Designing a nanobody against primosomal replication protein N

The target was primosomal replication protein N: MNRLELVACIAERDALRYTPAGIPIVAVKLQHESEQSEAGMQRQVFLDISAIAAGTIAGRLNGAELGKPYRFSGFLARKNRNSKSLVLHIVDFD

The starting nanobody, numbered sequentially rather than by an antibody scheme: QVQLQESGGGLVQAGGSLRLSCAASGNTSDLYLMGWYRQAPGKEREFVAAIYKSGRSFYADSVKGRFTISRDNAKNTVYLQMNSLKPEDTAVYYCASGNPTYWGQGTQVTVSS

The predicted pose of the binder on its target:
């Protein structure tokens, strides 16, 4: 299982682009803050994560409102084969 | 369970200002992300502003530079300072917590030209 759900705001959004096959792609920076319980202690969480959407979801993400809280769902992957950086591949949001 | 109570709405002339307040009570873990939304007659509810417990805030493009969201964590109260009001800002304003999970009852803001 590789599934992540995250409530976040879109801080930055790149311009919509297309692959050579015509598939729309949108990249964003997501910002999340929360308080989490870990080992019986409360922990403040600050998270900035790169995310990407392709296809129909990219069209929706391109129209999404910056700063508005959304619930994102998707999976984590490396940015590319040689990167240690992670990116969230957005499958849906609401 | 969270309870949200808005106040501060009213009638104001275009160019004027209002300050909305939202008093929150209940389970504080659900108050980490707070926001304001609005709904004009015949339109869908739309996002206005959001604020994290840290004070980091976000705004809809339509209100940037005119509205300021803030919070007092000791009082569990969130504020919306609305300046340079326009007739298009006329709506019921709702306080919300989460994405959103809980809603207040709303407060009417009417901006006359």
């Amino acid at each position: 299982m590789n599934r992540l759900e995250l409530v976040a705001c879109i801080a930055e959004r790149d311009a919509l682009r297309y692959t050579p096959a015509g598939i729309p792609i949108v990249a964003v920076k997501l910002q999340h803050e929360s308080e989490q319980s870990e080992a019986g202690m409360q922990r403040q969480v600050f998270l900035d994560i790169s995310a990407i959407a392709a296809g129909t979801i990219a069209g929706r993400l391109n129209g999404a409102e910056l700063g508005k809280p959304y619930r994102f769902s998707g999976f984590l992957a490396r940015k590319n084969r040689n990167s240690k950086s992670l990116v969230l591949h957005i499958v849906d949001f609401d | 369970q969270v309870q949200l109570q808005e106040s501060g709405g009213g009638l104001v002339q275009a160019g004027g200002s209002l300050r909305l307040s939202c008093a929150a009570s209940g389970n504080t873990s659900d108050l980490y992300l707070m926001g304001w939304y609005r709904q004009a007659p015949g339109k869908e509810r739309e996002f206005v502003a959001a604020i994290y417990k840290s004070g980091r805030s976000f705004y809809a493009d339509s209100v940037k530079g005119r509205f300021t969201i803030s919070r007092d964590n000791a009082k569990n109260t969130v504020y919306l300072q609305m300046n340079s009001l326009k007739p298009e800002d006329t709506a019921v304003y709702y306080c919300a917590s989460g994405n959103p999970t809980y809603w207040g009852q709303g407060t009417q803001v009417t901006v006359s030209s």

Nothing was measured at the bench; all structures and effects on binding here are computed predictions.

Step 1. When introduced into the starting binder, S57A was predicted to impair binding. S57, in CDR2, had no stable contact with the target, and the alanine variant could not be placed with confidence, so the contacts did not explain the loss. The starting design remained the incumbent, the best design so far.

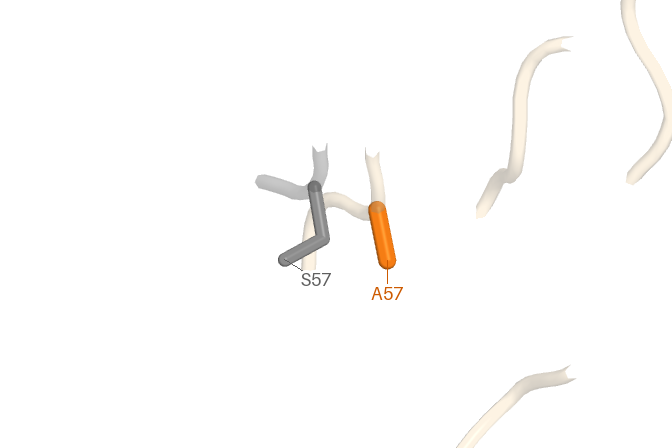
S57A, with no target residue near enough to draw; close-ups show the old side chain in gray, the new one in orange and target residues in blue. Each close-up shows one of several predicted models, with close polar atoms joined by dashes; the discussion ignores those that don't recur across predictions.

Step 2. The T28S variant seemed, in the model, to bind far less strongly than the incumbent. This CDR1 threonine made no persistent contact with the target, and serine only takes away a methyl group. Even so, no reliable binding pose emerged, for reasons the contacts did not reveal. T28 stayed.

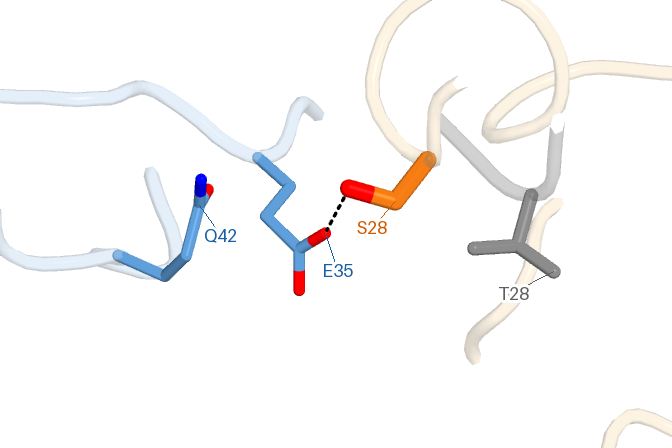
T28S in the binder, shown with target residues E35 and Q42.

Step 3. What S54K did, basically, was reduce predicted binding sharply. The CDR2 serine had hydrogen-bonded to the target's E33, while the lysine variant's position on the target was uncertain. A lysine near a glutamate looks attractive on paper, but its amine sits much farther from the backbone than a serine hydroxyl does, so it probably could not replace that close-range bond. S54 was kept.

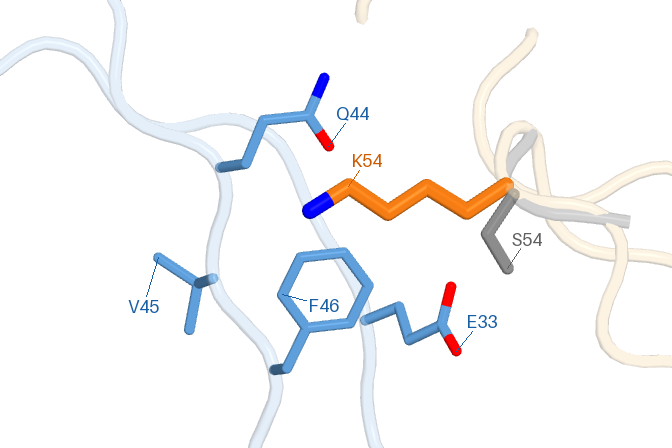
S54K laid onto the earlier design's pose, with target residues E33, Q44, V45 and F46.

Step 4. For the Y32K variant, computed affinity fell far below the incumbent's. Y32, in CDR1, had rested against the target's E33, S34 and E35 and hydrogen-bonded to its Q44. With lysine there, the model found no convincing arrangement of the two proteins. Placing a positive charge near the glutamates apparently did not make up for the lost packing, and the substitution was dropped.

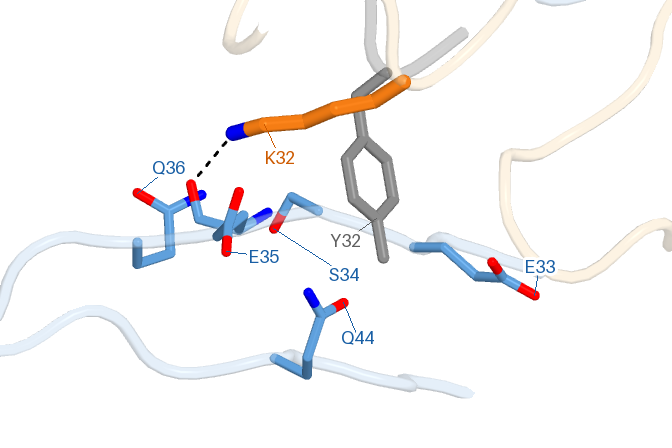
Y32K beside target residues E33, S34, E35, Q36 and Q44.

Step 5. With N99Y, the binder's modelled grip on the target tightened. The CDR3 asparagine had touched the target's V7 and Y70. Tyrosine kept those contacts, extended the packing to R71 and D94, and hydrogen-bonded to R71. The larger side chain plausibly helped by covering more surface while offering a polar tip to its charged neighbours. This variant became the incumbent.

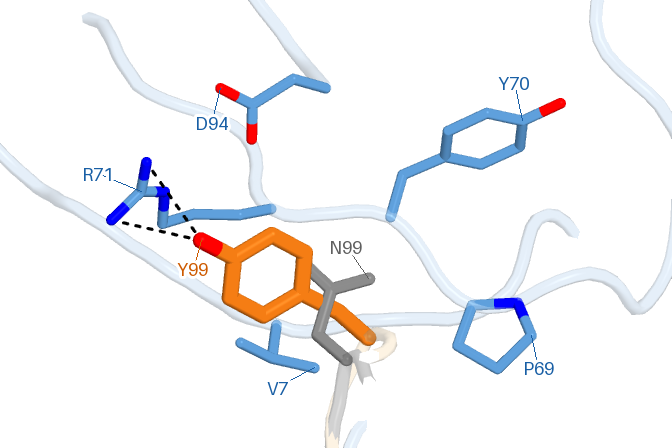
N99Y among target residues V7, P69, Y70, R71 and D94.

Step 6. Introduced into the new incumbent, T28S severely impaired predicted binding. This time the serine hydrogen-bonded to the target's E35, where threonine had made no lasting contact, so the contacts alone would have suggested a gain. Threonine's branching may have helped shape CDR1 in this background, though that is a guess. An added hydrogen bond was clearly no guarantee of improvement, and T28 stayed.

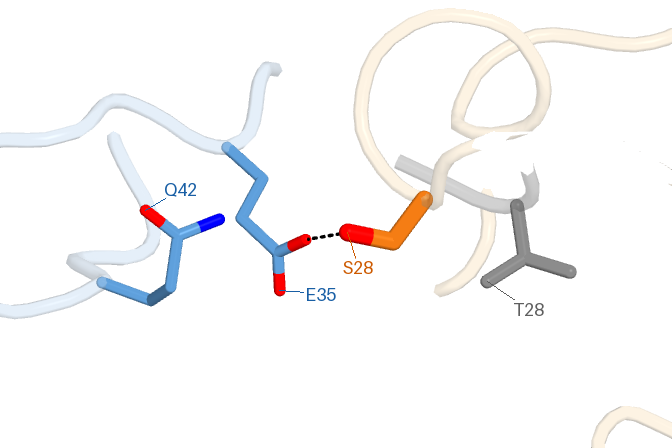
T28S with the old binder laid onto the new pose, near target residues E35 and Q42.

Step 7. The A50L variant appeared in the prediction to bind much more weakly than the incumbent. A50, in CDR2, sat against P69 in a target loop, and the leucine variant gave no dependable pose. An alanine that already touches the target may have little room to grow, so crowding was a likely cause. A50 was retained.

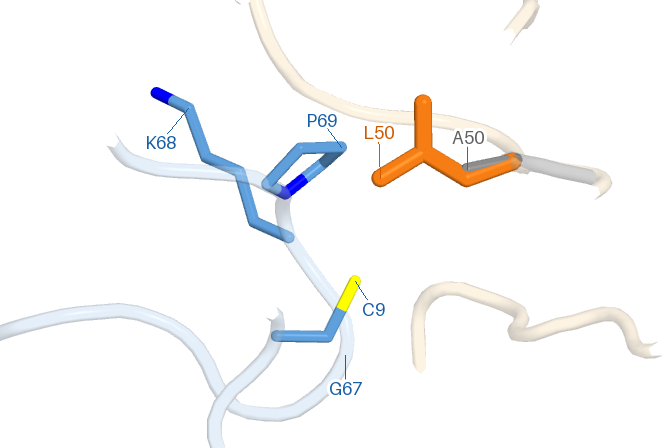
A50L laid onto the earlier design's pose, with target residues C9, G67, K68 and P69.

Step 8. The effect of Y52F was to boost predicted binding. The CDR2 tyrosine had hydrogen-bonded to the backbone of the target's Q31 and leaned on H32 and E33. Phenylalanine gave up the bond but packed against C9 and Q31 as well as H32 and E33. Without a hydroxyl to accommodate, the ring may have settled more snugly onto these strand residues. F52 was carried forward alongside Y99.

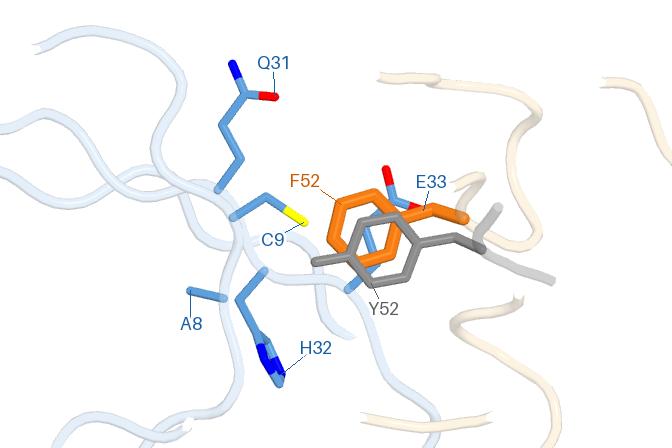
Y52F with target residues A8, C9, Q31, H32 and E33.

Step 9. For the F52L variant, expected affinity dropped steeply relative to the incumbent. The ring that had covered the target's C9, Q31, H32 and E33 was gone, and the complex could no longer be modelled with confidence. Leucine is hydrophobic too, which suggested that this patch needed the flat shape of the ring as well as its nonpolar character. F52 stayed.

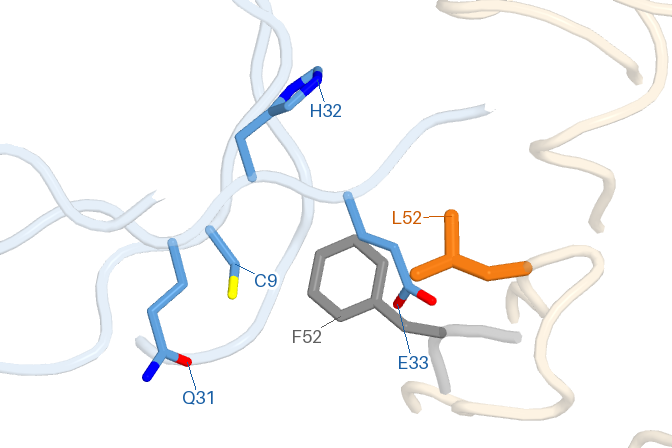
F52L facing target residues C9, Q31, H32 and E33.

Step 10. The predicted grip of the Y32V variant tightened. In the incumbent, Y32 lay against the target's S34 and E35; valine touched those and E33 too. Elsewhere, the binder's K53 gained a salt bridge to the target's E35. A compact, branched side chain may have suited this strand better than bulky tyrosine or flexible lysine, and perhaps let K53 approach. V32 joined the incumbent.

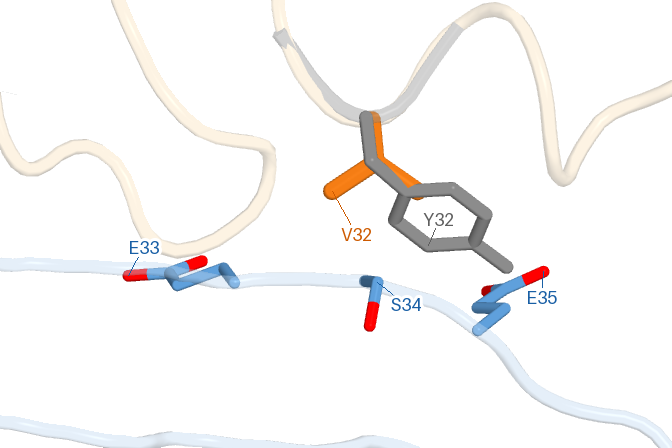
Y32V next to target residues E33, S34 and E35.

Step 11. Introduced together, S29A, F52W, S54G and Y99F were predicted to impair binding badly. Binder position 29 only grazed the target's E35 before and after. W52 reached the target's A8 but lost Q31. G54 kept a backbone hydrogen bond to the target's E33 but lacked serine's side-chain bond, and F99 kept tyrosine's packing without its hydrogen bonds to the target's R71 and D94. Meanwhile, the binder's K53 gained packing against E35 and its R56 stopped packing against E33. The missing hydroxyls or the larger tryptophan could have been responsible, but no single substitution could be blamed. The set was discarded.

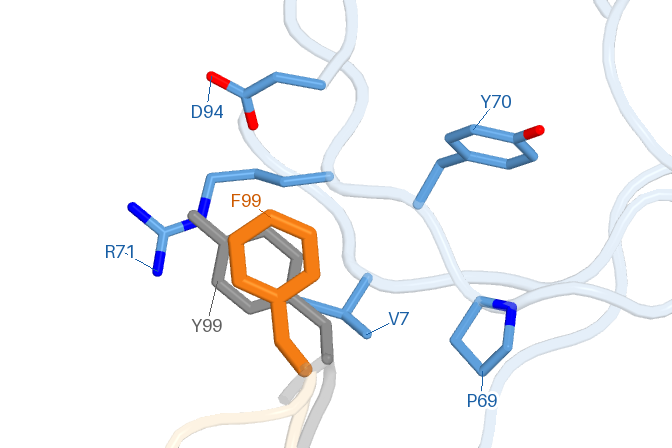
Y99F with target residues V7, P69, Y70, R71 and D94.

Step 12. The F52G variant seemed, by prediction, to bind far less strongly than the incumbent. Where phenylalanine had covered the target's C9, Q31, H32 and E33, glycine merely brushed E33. The binder's R56 also lost its packing and salt bridge with E33, and a new backbone hydrogen bond from its K53 to E33 evidently did not compensate. As with leucine, the result pointed to the ring as a main support of the interface, and F52 was kept.

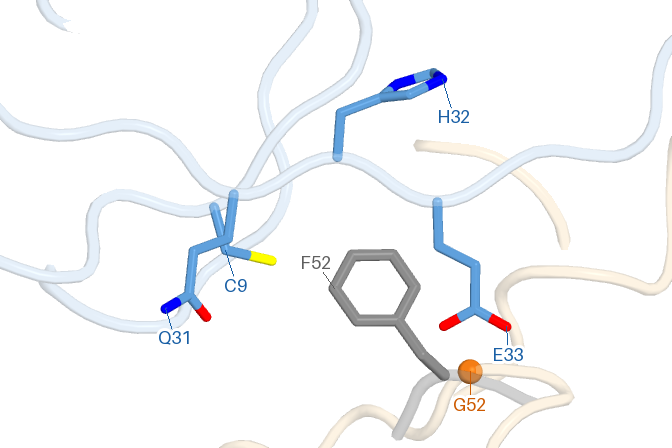
F52G opposite target residues C9, Q31, H32 and E33.

Step 13. What Y99K did, basically, was leave predicted binding about where it was. Tyrosine had packed against the target's V7, Y70, R71 and D94, hydrogen-bonding to R71 and D94. Lysine lay along V7 and R71 and formed a salt bridge with D94. The charge pair may have offset the lost contacts, implying that this position did not strictly need a ring. With no clear gain, the incumbent kept Y99.

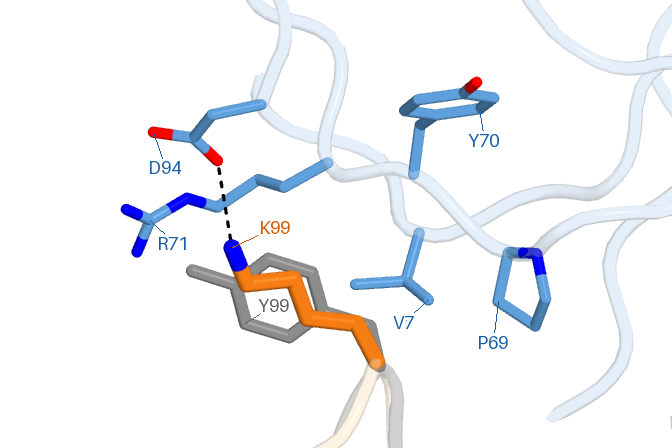
Y99K among target residues V7, P69, Y70, R71 and D94.

Step 14. For the R56Q variant, modelled affinity fell relative to the incumbent. The CDR2 arginine had hydrogen-bonded to the target's Q31, packed against Q31 and E33, and formed salt bridges with E33 and D48. Glutamine preserved only the hydrogen bond to Q31. This acidic patch probably rewarded arginine's charge and reach, and R56 stayed.

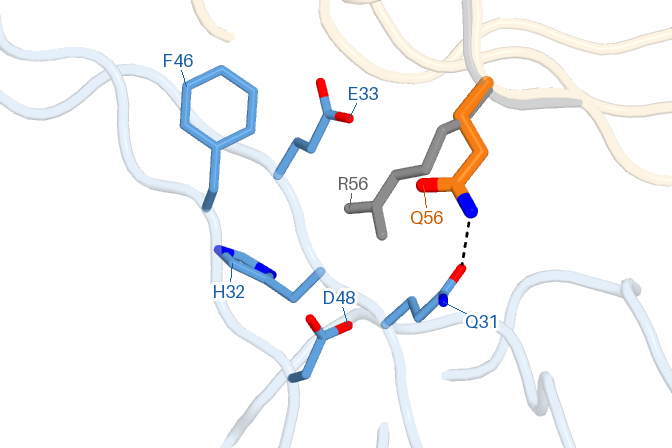
R56Q with target residues Q31, H32, E33, F46 and D48.

Step 15. With T28S, S29R, K53G and Y99A combined, the computed grip on the target tightened. S28 kept a hydrogen bond to the target's E35 that T28 was by then making. R29 packed against E35 and made a backbone hydrogen bond to it, where serine had hardly made contact, while the binder's V32 lost touch with E35. G53 exchanged lysine's salt bridge to E35 for a backbone hydrogen bond to the target's E33. A99 gave up tyrosine's wider contacts, but touched the target's V7 and P69 and made a backbone hydrogen bond to R71. A closer fit through backbone bonds was a plausible explanation, although no substitution could be credited separately. T28S had been strongly unfavourable alone in earlier backgrounds, so here it could have been helpful, tolerated or outweighed. All four passed into the incumbent.

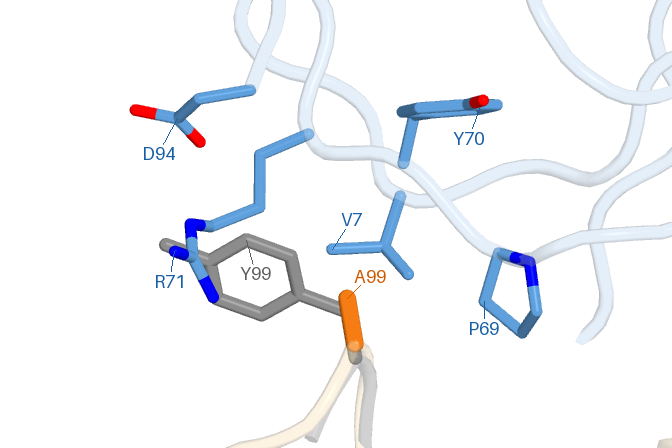
Y99A beside target residues V7, P69, Y70, R71 and D94.

Step 16. When introduced together, S28R, R29G, L33R and G53P greatly impaired predicted binding. In the incumbent, S28 and R29 had bonded to the target's E35, L33 had rested on its P69, and G53 had made a backbone hydrogen bond to its E33. The variant yielded no trustworthy pose to compare. Proline restricts the backbone and lacks an amide hydrogen, glycine can loosen a loop, and arginine at binder position 33 brings charge to a nonpolar contact. Any of these, or the bulk at position 28, might have contributed. The incumbent was unchanged.

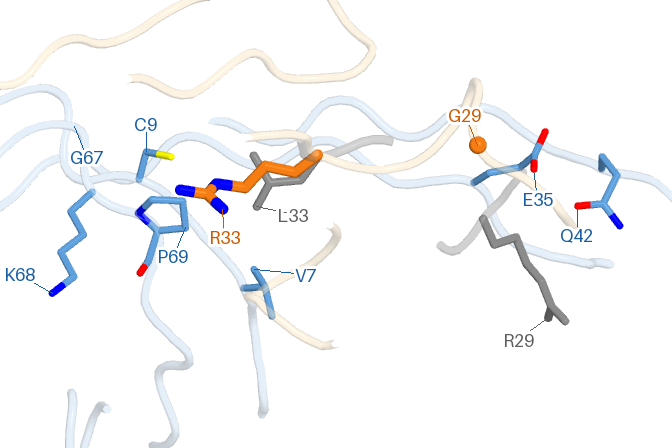
L33R and R29G laid onto the earlier design's pose, with target residues V7, C9, E35, Q42, G67, K68 and P69.

The best design overall came from step 15 and was predicted to bind far better than the start, with a confidently modelled interface. It carried T28S, S29R, Y32V, Y52F, K53G and N99A.

Its sequence was: QVQLQESGGGLVQAGGSLRLSCAASGNSRDLVLMGWYRQAPGKEREFVAAIFGSGRSFYADSVKGRFTISRDNAKNTVYLQMNSLKPEDTAVYYCASGAPTYWGQGTQVTVSS

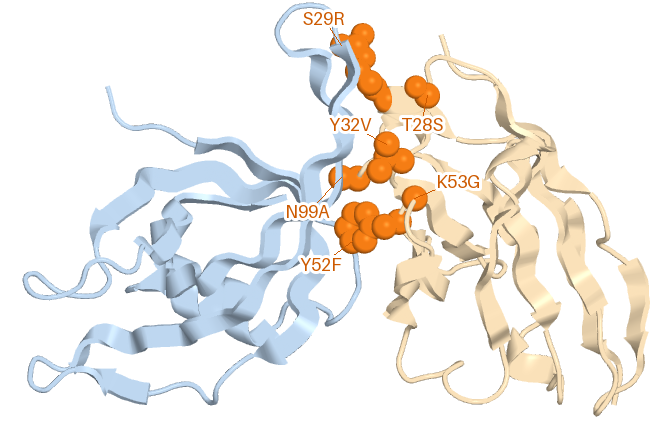
The whole final complex, with the target in pale blue, the binder in pale orange and side chains that differ from the start as orange spheres.

For this target, the predictions favoured a binder that fitted closely along the strand from Q31 to E35. The clearest preference was for phenylalanine at binder position 52, covering the target's C9, Q31, H32 and E33. It outdid tyrosine, while leucine and glycine did far worse; tryptophan appeared only in a losing combination. Nearby, the predictions favoured compact valine at binder position 32, a small hydrogen-bonding serine at 54, and arginine at 56 to reach the target's Q31 and D48. The binder's S28, R29, G53 and A99 were favoured as a set, bonding to the target's E35, E33 and R71, largely through backbone hydrogen bonds. Position 99 looked adaptable, accommodating tyrosine, lysine or, within that set, alanine, always against the target's V7.

The rest of the modelled interface relied mainly on nonpolar binder residues. L33, A50 and the framework residue F47 met the target loop around P69, and F58 lay against the target's C9, Q31 and G67, while the binder's P100 added a backbone hydrogen bond to R71. Of these, only A50 was varied alone, and the predictions favoured keeping it small. Beyond enlarging that residue, they argued against removing the ring at 52, neutralising R56, or putting lysine at 32 or 54 simply because the neighbouring target surface is acidic.